# Side-chain swaps in a minibinder against a competence protein

The target is a competence protein from Pseudoneobacillus rhizosphaerae, possibly a single domain of it: MIRLFTVNYYIINLQMVLMMGEYNHYGKLCTRIMELDKTFLVDKEPLAVLNDTINYIDFDLKGAQPETKLIKENVNICPILGNPLHSICAFPSQAYKSDDTIWFNPIHIVKTSAHGRHTLVDLSNGYSIEVHSRLSSFNQKWQNAQFLRRMTTKREKSPFTLIVDQKKKNLLKKDSSGRYNFEIFLRK

The starting binder has 68 residues: MSPREKYIKILKEQLEFISIIINEEMKKIDKSSSGGDSDSEDDKEELDWLILLYDLFEKKLKRLEKNQ

Modelled complex:
């Protein structure tokens, strides 16, 4: 069962599939995180999450001092030993300032395909999402992010097992209010 | 080589790569400046992101070099 919760702080990690801006019921811009098996809100804007992630490496280089604070907020963070460049685990689908941008972890994109003038992105957790970007533009952004990531993970091989139901697709769609239907994810 | 020195070396290589693709994006924008189509806007969006990314990585590099 997938739990709904809000956390105060989040570091992008190997479980993160994508993230996007989402307004809470007070009208504050938060970040919706989709991990492989759960979704939740972070009480920070997407760029703040990204910046916190880029700066997190200082804790690993200086020892484990306040990282225990991050772990205790019921966030499933995969342990990452000694790799200071985990911060390159996200790239934006559109303008980075846009509320509509989806931030993707490049390791969790299985394939991309044309969907009209847009891109259908198949994810490693078996879900798909349509992004409002042309396929060639999205693929270039994905390739750039992959190059940057590979500079830090030269010997690393992803242990993730892809579970894809080829006969059924769980498509994340934007409704008339501009919000994605993460409720279908919660039914697991 | 220490993990810190290895990280600094990798970060410098990433900054160089980002520089190269920033220049490539600027060339795409120059070639399409008369068009004004959606490809031009995508290139400007990517350029803005790459510039931000460069700035973030450069600040990180300076912080790491200062804390030797």
């Amino acid at each position: 069962m997938i739990r709904l919760f809000t956390v105060n702080y989040y570091i992008i990690n190997l479980q993160m599939v994508l993230m996007m801006g989402e307004y809470n019921h007070y009208g504050k811009l938060c970040t919706r995180i989709m991990e492989l098996d759960k979704t939740f809100l972070v009480d920070k804007e997407p760029l703040a999450v990204l910046n916190d992630t880029i700066n997190y490496i200082d804790f690993d280089l200086k020892g484990a001092q306040p990282e225990t604070k991050l772990i205790k907020e019921n966030v499933n963070i995969c342990p990452i030993l000694g790799n200071p460049l985990h911060s390159i685990c996200a790239f934006p689908s559109q303008a980075y300032k846009s509320d509509d941008t989806i931030w993707f972890n490049p390791i969790h994109i299985v394939k991309t395909s044309a969907h009209g003038r847009h891109t259908l992105v198949d994810l490693s957790n078996g879900y798909s999402i349509e992004v409002h970007s042309r396929l060639s533009s999205f693929n270039q952004k994905w390739q750039n992010a992959q190059f940057l990531r590979r500079m830090t993970t030269k010997r690393e091989k992803s242990p993730f097992t892809l579970i894809v139901d080829q006969k059924k697709k769980n498509l994340l769609k934007k409704d008339s209010s501009g919000r994605y239907n993460f409720e279908i994810f919660l039914r697991k | 080589m220490s993990p810190r020195e290895k990280y600094i070396k990798i970060l410098k290589e990433q900054l160089e790569f980002i520089s190269i693709i920033i220049n490539e994006e600027m060339k795409k924008i120059d070639k399409s400046s008369s068009g004004g189509d959606s490809d031009s806007e995508d290139d400007k969006e990517e350029l803005d992101w790459l510039i931000l990314l460069y700035d973030l990585f450069e600040k990180k590099l300076k912080r790491l070099e200062k804390n030797q």

The binder lays two helices across the site. The first meets target Leu85 and a helix bearing Asn144, Phe147, Leu148 and Met151. The second runs from target Arg134 and Lys141, past Tyr96 and Trp103, to Ile54, Ile57 and Asp58. Every structure and binding outcome here is computed, not measured. Each candidate is compared with the parent sequence, the best design so far.

## 1. I21L

I21L renders the binder less potent in the prediction. Isoleucine and leucine both rest against target Asn144, so the contacts do not explain the loss.

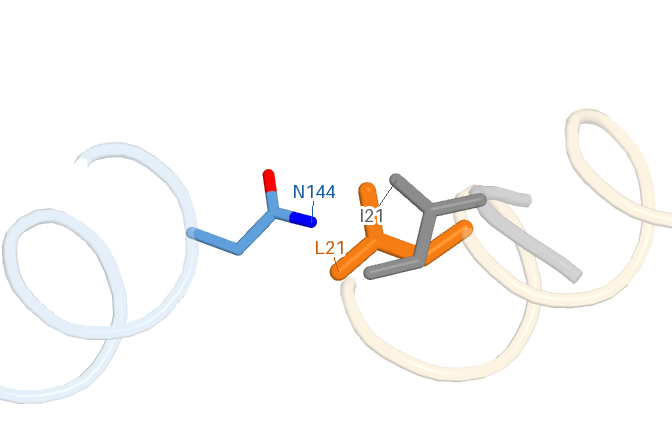
I21L beside target Asn144, with the old side chain gray, the new one orange and target residues blue. Here and below, any dashes link polar atoms that lie close in one sampled model; a bond that most other predictions lack is treated as absent in the text.

## 2. L11P

The binder bearing L11P is predicted to engage the target far less tightly than the parent sequence does. Binder Leu11 only grazes target Leu85, and proline only grazes target Ala64. Yet the pose shifts: binder Tyr7 leaves target Leu85, and binder Gln14 loses both its packing and its backbone hydrogen bond with target Leu148. Proline lacks the amide hydrogen a helix needs, so it probably distorts the first helix.

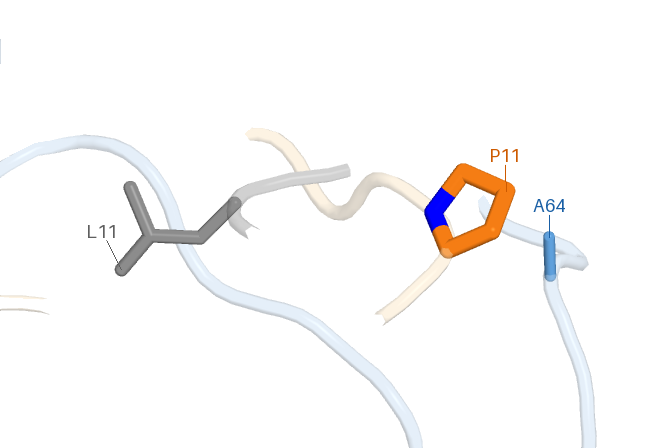
L11P near target Ala64, with the old binder laid onto the new pose.

## 3. E46Y

Against the parent sequence, E46Y likely wins on predicted binding. Like glutamate, tyrosine packs against target Lys141 and hydrogen-bonds to target Asn144, but its ring may cover the lysine's hydrocarbon stem better. Binder Asp42 also gains a salt bridge to that lysine. E46Y is carried forward.

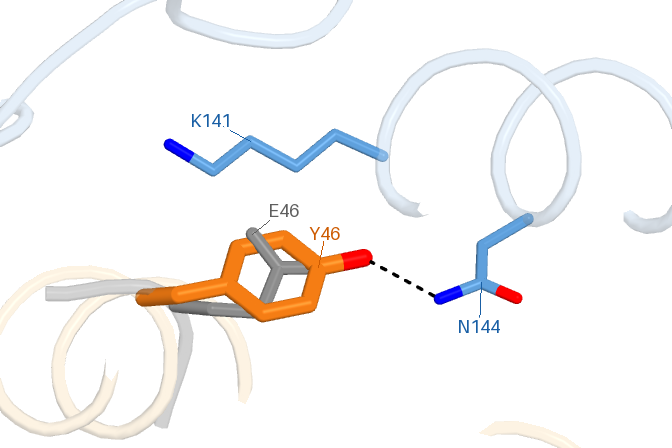
E46Y with target Lys141 and Asn144.

## 4. S2T

S2T leaves predicted potency about the same. Neither side chain makes lasting contact with the target from this terminal loop, and the parent sequence stays.

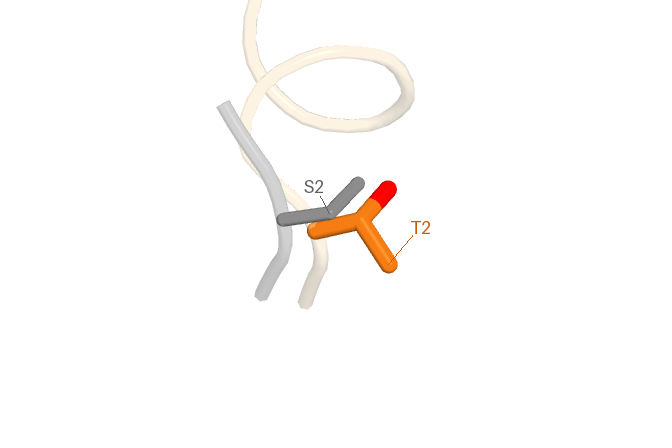
S2T, with no target residue close enough to draw.

## 5. Y46S

The binder bearing Y46S is expected to engage the target far less tightly. Serine hardly reaches target Lys141 and drops tyrosine's hydrogen bond to target Asn144, while binder Gln14 loses target Leu148 and Met151. Glutamate and tyrosine both span this gap, which suggests that serine is too short.

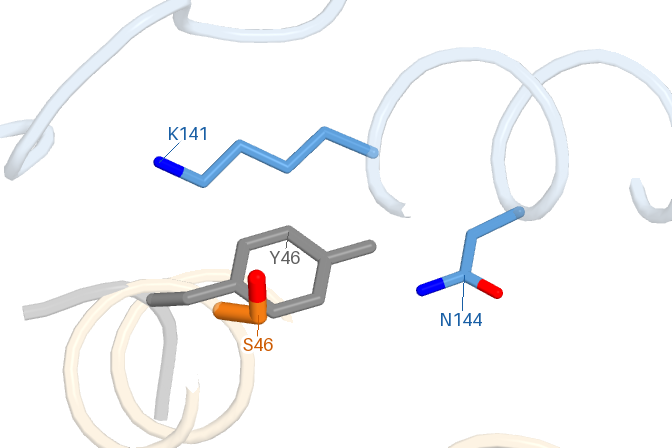
Y46S with target Lys141 and Asn144.

## 6. S38I + D39R + E45N

Against the parent sequence, S38I + D39R + E45N likely ties on predicted binding. Binder position 38 still just brushes target Arg117, and position 45 still packs against target Ala95. Reversing the charge at 39 removes a salt bridge to target Arg134, so that pairing appears dispensable in this combination. None of these swaps is kept.

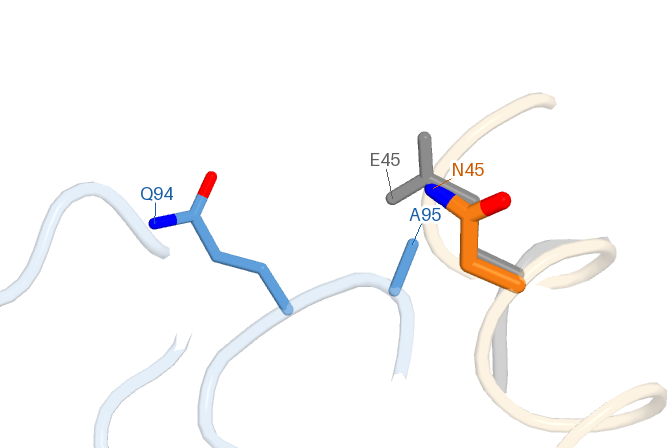
E45N with target Gln94 and Ala95.

## 7. Q14L + S32M + K60L

Q14L + S32M + K60L renders the binder neither more nor less potent in the model. Binder Leu14 gives up the hydrogen bond to target Leu148 but keeps its packing and adds target Thr152. Binder Leu60 retains target Ile54 and Ile57 without lysine's salt bridge to Asp58. Binder position 32 stays clear of the target. Nonpolar contact may offset the lost polar bonds, and the parent sequence stands.

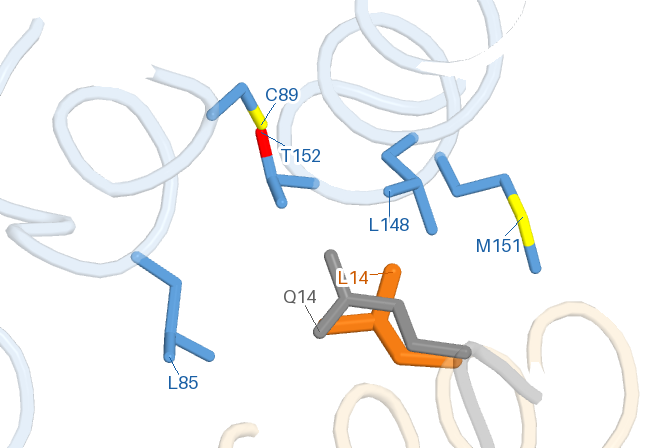
Q14L among target Leu85, Cys89, Leu148, Met151 and Thr152.

## 8. I21F

The binder bearing I21F is predicted to engage the target about as tightly as the parent sequence does. The ring reaches beyond target Asn144 to Phe147 and Leu148, but binder Phe17 loses Asn144 and Leu148. The two rings seem to compete for one surface, and Ile21 stays.

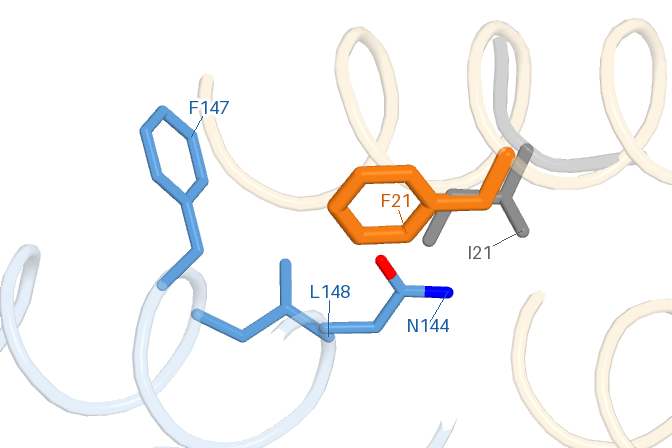
I21F with target Asn144, Phe147 and Leu148.

## 9. R4I + S19P + K60L

Against the parent sequence, R4I + S19P + K60L likely loses on predicted binding, by a wide margin. Binder position 4 still meets target Leu61, and Leu60 again sheds the salt bridge to target Asp58. Position 19 has no stable target contact, yet binder Gln14 slips off target Leu148. A proline disturbing the first helix is the likeliest cause, though this candidate does not isolate it.

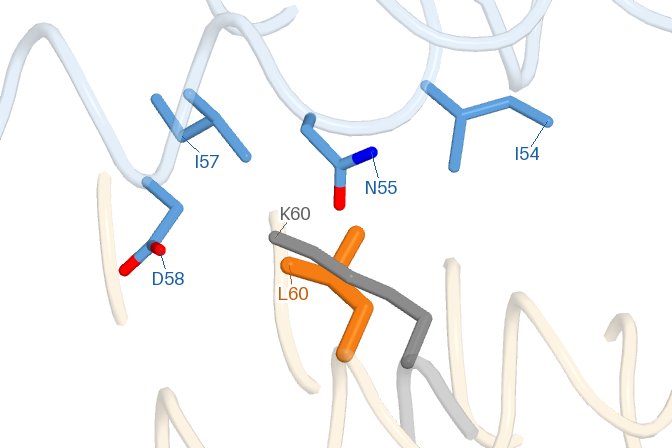
K60L with target Ile54, Asn55, Ile57 and Asp58.

## 10. E13N + K60F + R63K

E13N + K60F + R63K makes little difference to predicted potency and is not kept. Binder position 13 skims target Met151 either way. Phe60 loses target Ile57 and the salt bridge but packs against target Ile54, Asp58 and Ile88. Binder Lys63 preserves arginine's charge pairing with Asp58.

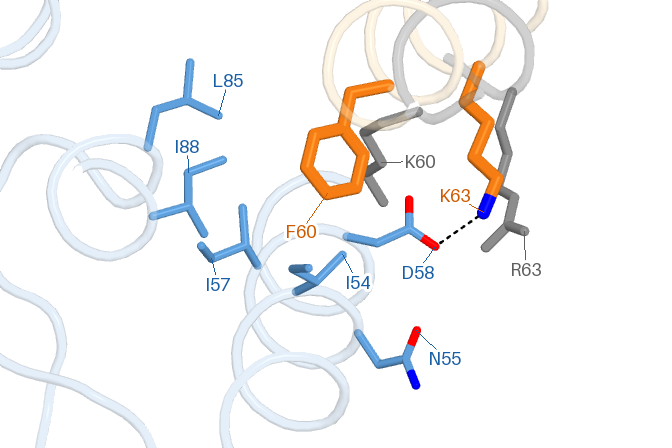
K60F + R63K with target Ile54, Asn55, Ile57, Asp58, Leu85 and Ile88.

## 11. Q14L + L56Y + K60L

The binder bearing Q14L + L56Y + K60L is expected to engage the target less tightly. Binder Leu14 behaves as in candidate 7, and Tyr56 meets target Ile54 as leucine does, but Leu60 now contacts Asp58 instead of the target's isoleucines. Since candidate 7 shares the other two swaps and ties, suspicion falls on L56Y, whose bulk may displace binder position 60 one turn away.

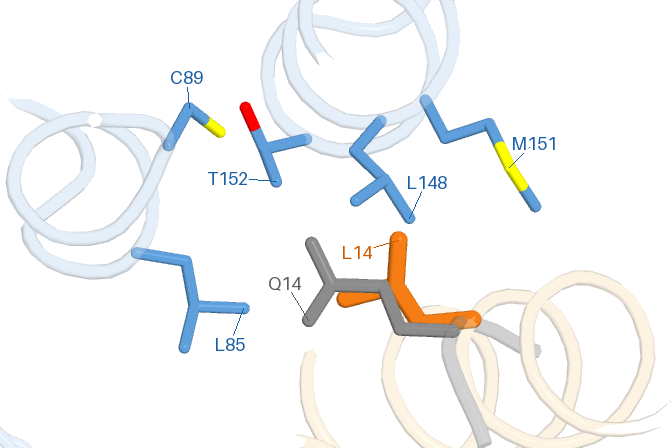
Q14L with target Leu85, Cys89, Leu148, Met151 and Thr152.

## 12. P3R + D42E + K60L

Against the parent sequence, P3R + D42E + K60L likely wins on predicted binding. Where proline only grazes target Leu61, binder Arg3 packs against it and forms a salt bridge with target Asp60. The longer Glu42 keeps the bridge to target Lys141, moves its hydrogen bond from target Ser137 to Ser133, and packs against both serines. Binder Leu60 holds target Ile54 and Ile57. Better reach to polar partners may explain the gain, but no single swap can be credited. All three are carried forward.

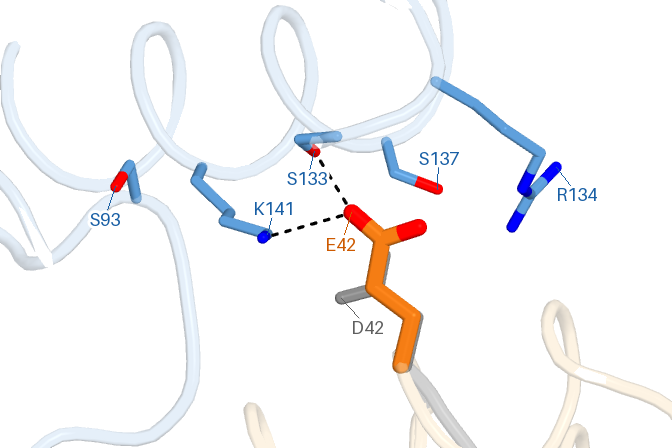
D42E with target Ser93, Ser133, Arg134, Ser137 and Lys141.

## 13. Y7T

Y7T renders the binder about equally potent in the prediction. Threonine keeps target Leu61 and Leu85 while giving up Ile57, Asn83 and Pro84, so the ring's wider footprint apparently adds little. The parent sequence keeps Tyr7.

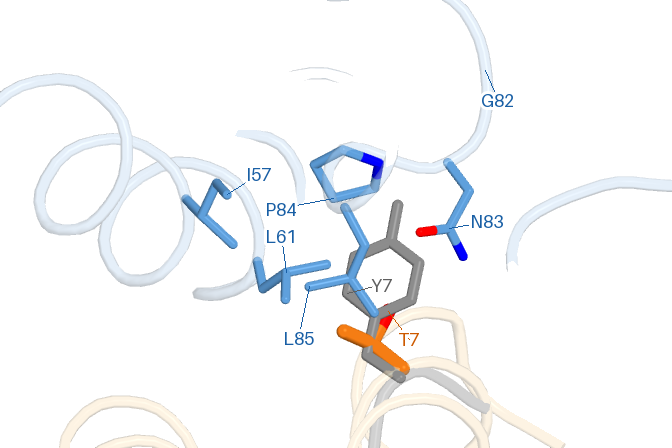
Y7T with target Ile57, Leu61, Gly82, Asn83, Pro84 and Leu85.

## 14. L60F

The binder bearing L60F is modelled as engaging the target about as tightly as the parent sequence does. Phenylalanine adds target Leu85 and Ile88 to Ile54 and Ile57, but binder Leu11 loses Leu85 and binder Leu56 loses Ile54. The ring seems to gain at its neighbours' expense, and Leu60 stays.

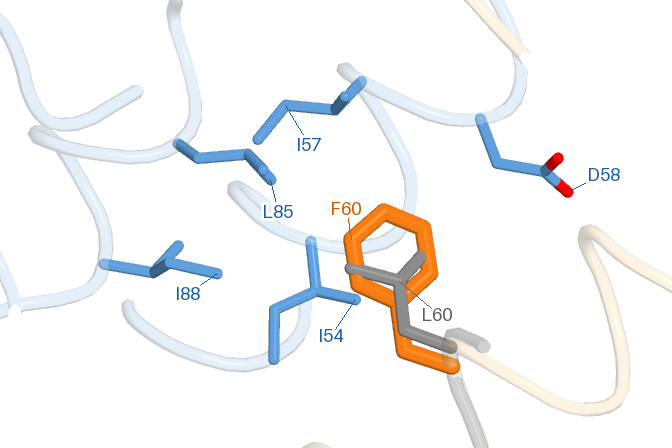
L60F with target Ile54, Ile57, Asp58, Leu85 and Ile88.

## 15. Y7T + Q14M + L53F

Against the parent sequence, Y7T + Q14M + L53F likely ties on predicted binding. Binder Thr7 again keeps just the two target leucines. Met14 trades glutamine's hydrogen bond for added packing on target Leu85 and Thr152, and binder Phe53 settles against target Leu148, which leucine only brushes. This largely nonpolar patch appears to accept several shapes. Nothing is carried forward.

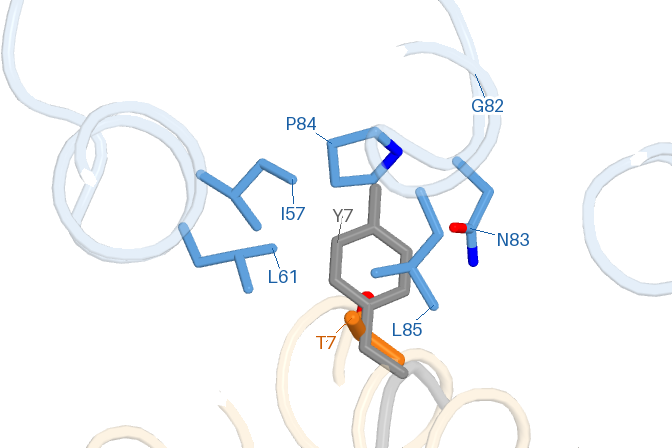
Y7T beside target Ile57, Leu61, Gly82, Asn83, Pro84 and Leu85.

## 16. R3V + Y7H + E13K

R3V + Y7H + E13K leaves predicted potency roughly unchanged and is not kept. Binder Val3 loses the salt bridge to target Asp60, His7 hydrogen-bonds to target Asn83 while retaining Leu61 and Leu85, and position 13 still skims target Met151. Binder Arg4 gains contacts with target Leu61 and Lys62, which may compensate for the missing bridge.

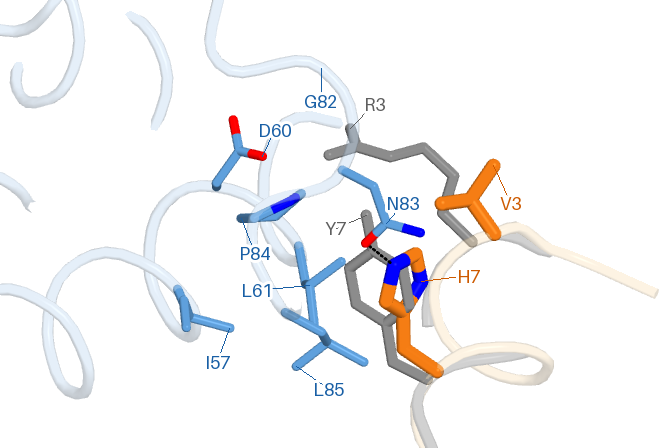
R3V + Y7H with target Ile57, Asp60, Leu61, Gly82, Asn83, Pro84 and Leu85.

## 17. I21F

The binder bearing I21F is predicted to engage the target about as tightly as the current parent sequence does. Phenylalanine adds target Leu148, while binder Phe17 again loses Asn144 and Leu148. The repeat supports competition between the rings, and Ile21 stays.

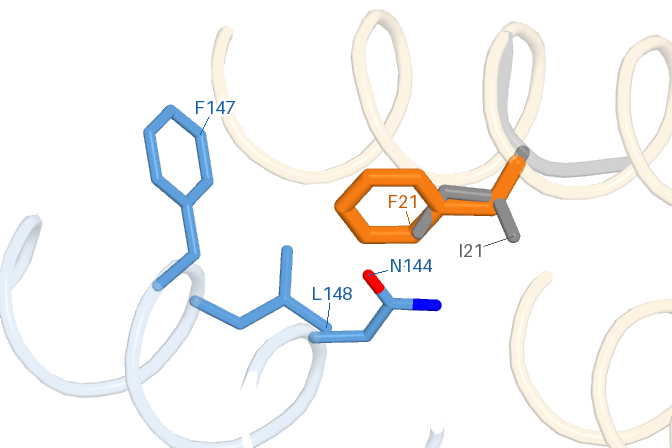
I21F beside target Asn144, Phe147 and Leu148.

## The best design and what the target wants

Candidate 12 is the best overall, carrying P3R + D42E + E46Y + K60L. Its interface is confidently modelled, and it is predicted to bind far better than the starting binder.

Its sequence is: MSRREKYIKILKEQLEFISIIINEEMKKIDKSSSGGDSDSEEDKEYLDWLILLYDLFEKLLKRLEKNQ

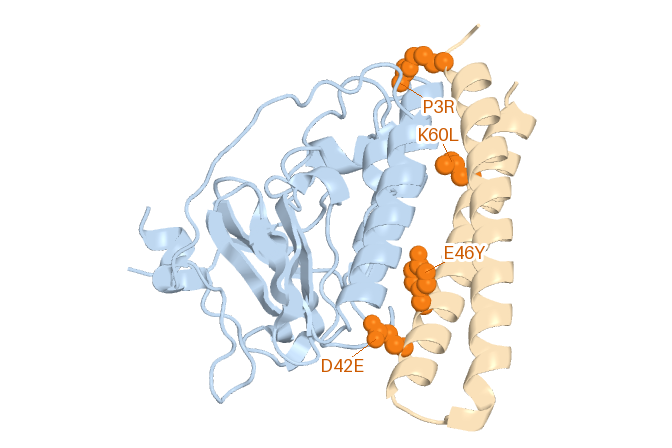
The final complex, with the target pale blue, the binder pale orange and side chains that differ from the start as orange spheres.

The predictions favor two unbroken helices with a mostly nonpolar binding face. Binder Phe17 covers target Phe147, Leu148 and Met151, and binder Trp49 sits among target Leu50, Pro92, Tyr96 and Trp103, although neither is tested by a swap. The clearest preference is at binder position 46, for a long side chain that packs against target Lys141 and hydrogen-bonds to Asn144, with tyrosine the best tried.

Binder Arg3, Glu42 and Leu60 are favored as a set, offering a positive charge to target Asp60, a negative charge to Lys141 and a nonpolar surface to Ile54 and Ile57. Binder position 14 can be glutamine or, in the combinations tried, leucine or methionine, all of which stay against target Leu148. Position 7 tolerates a smaller side chain.

The predictions argue against proline within the first helix, serine at 46, leucine at 21 and, less certainly, tyrosine at 56. Larger rings at 21 or 60 bring no predicted gain, apparently because they take over surface that their neighbours already cover.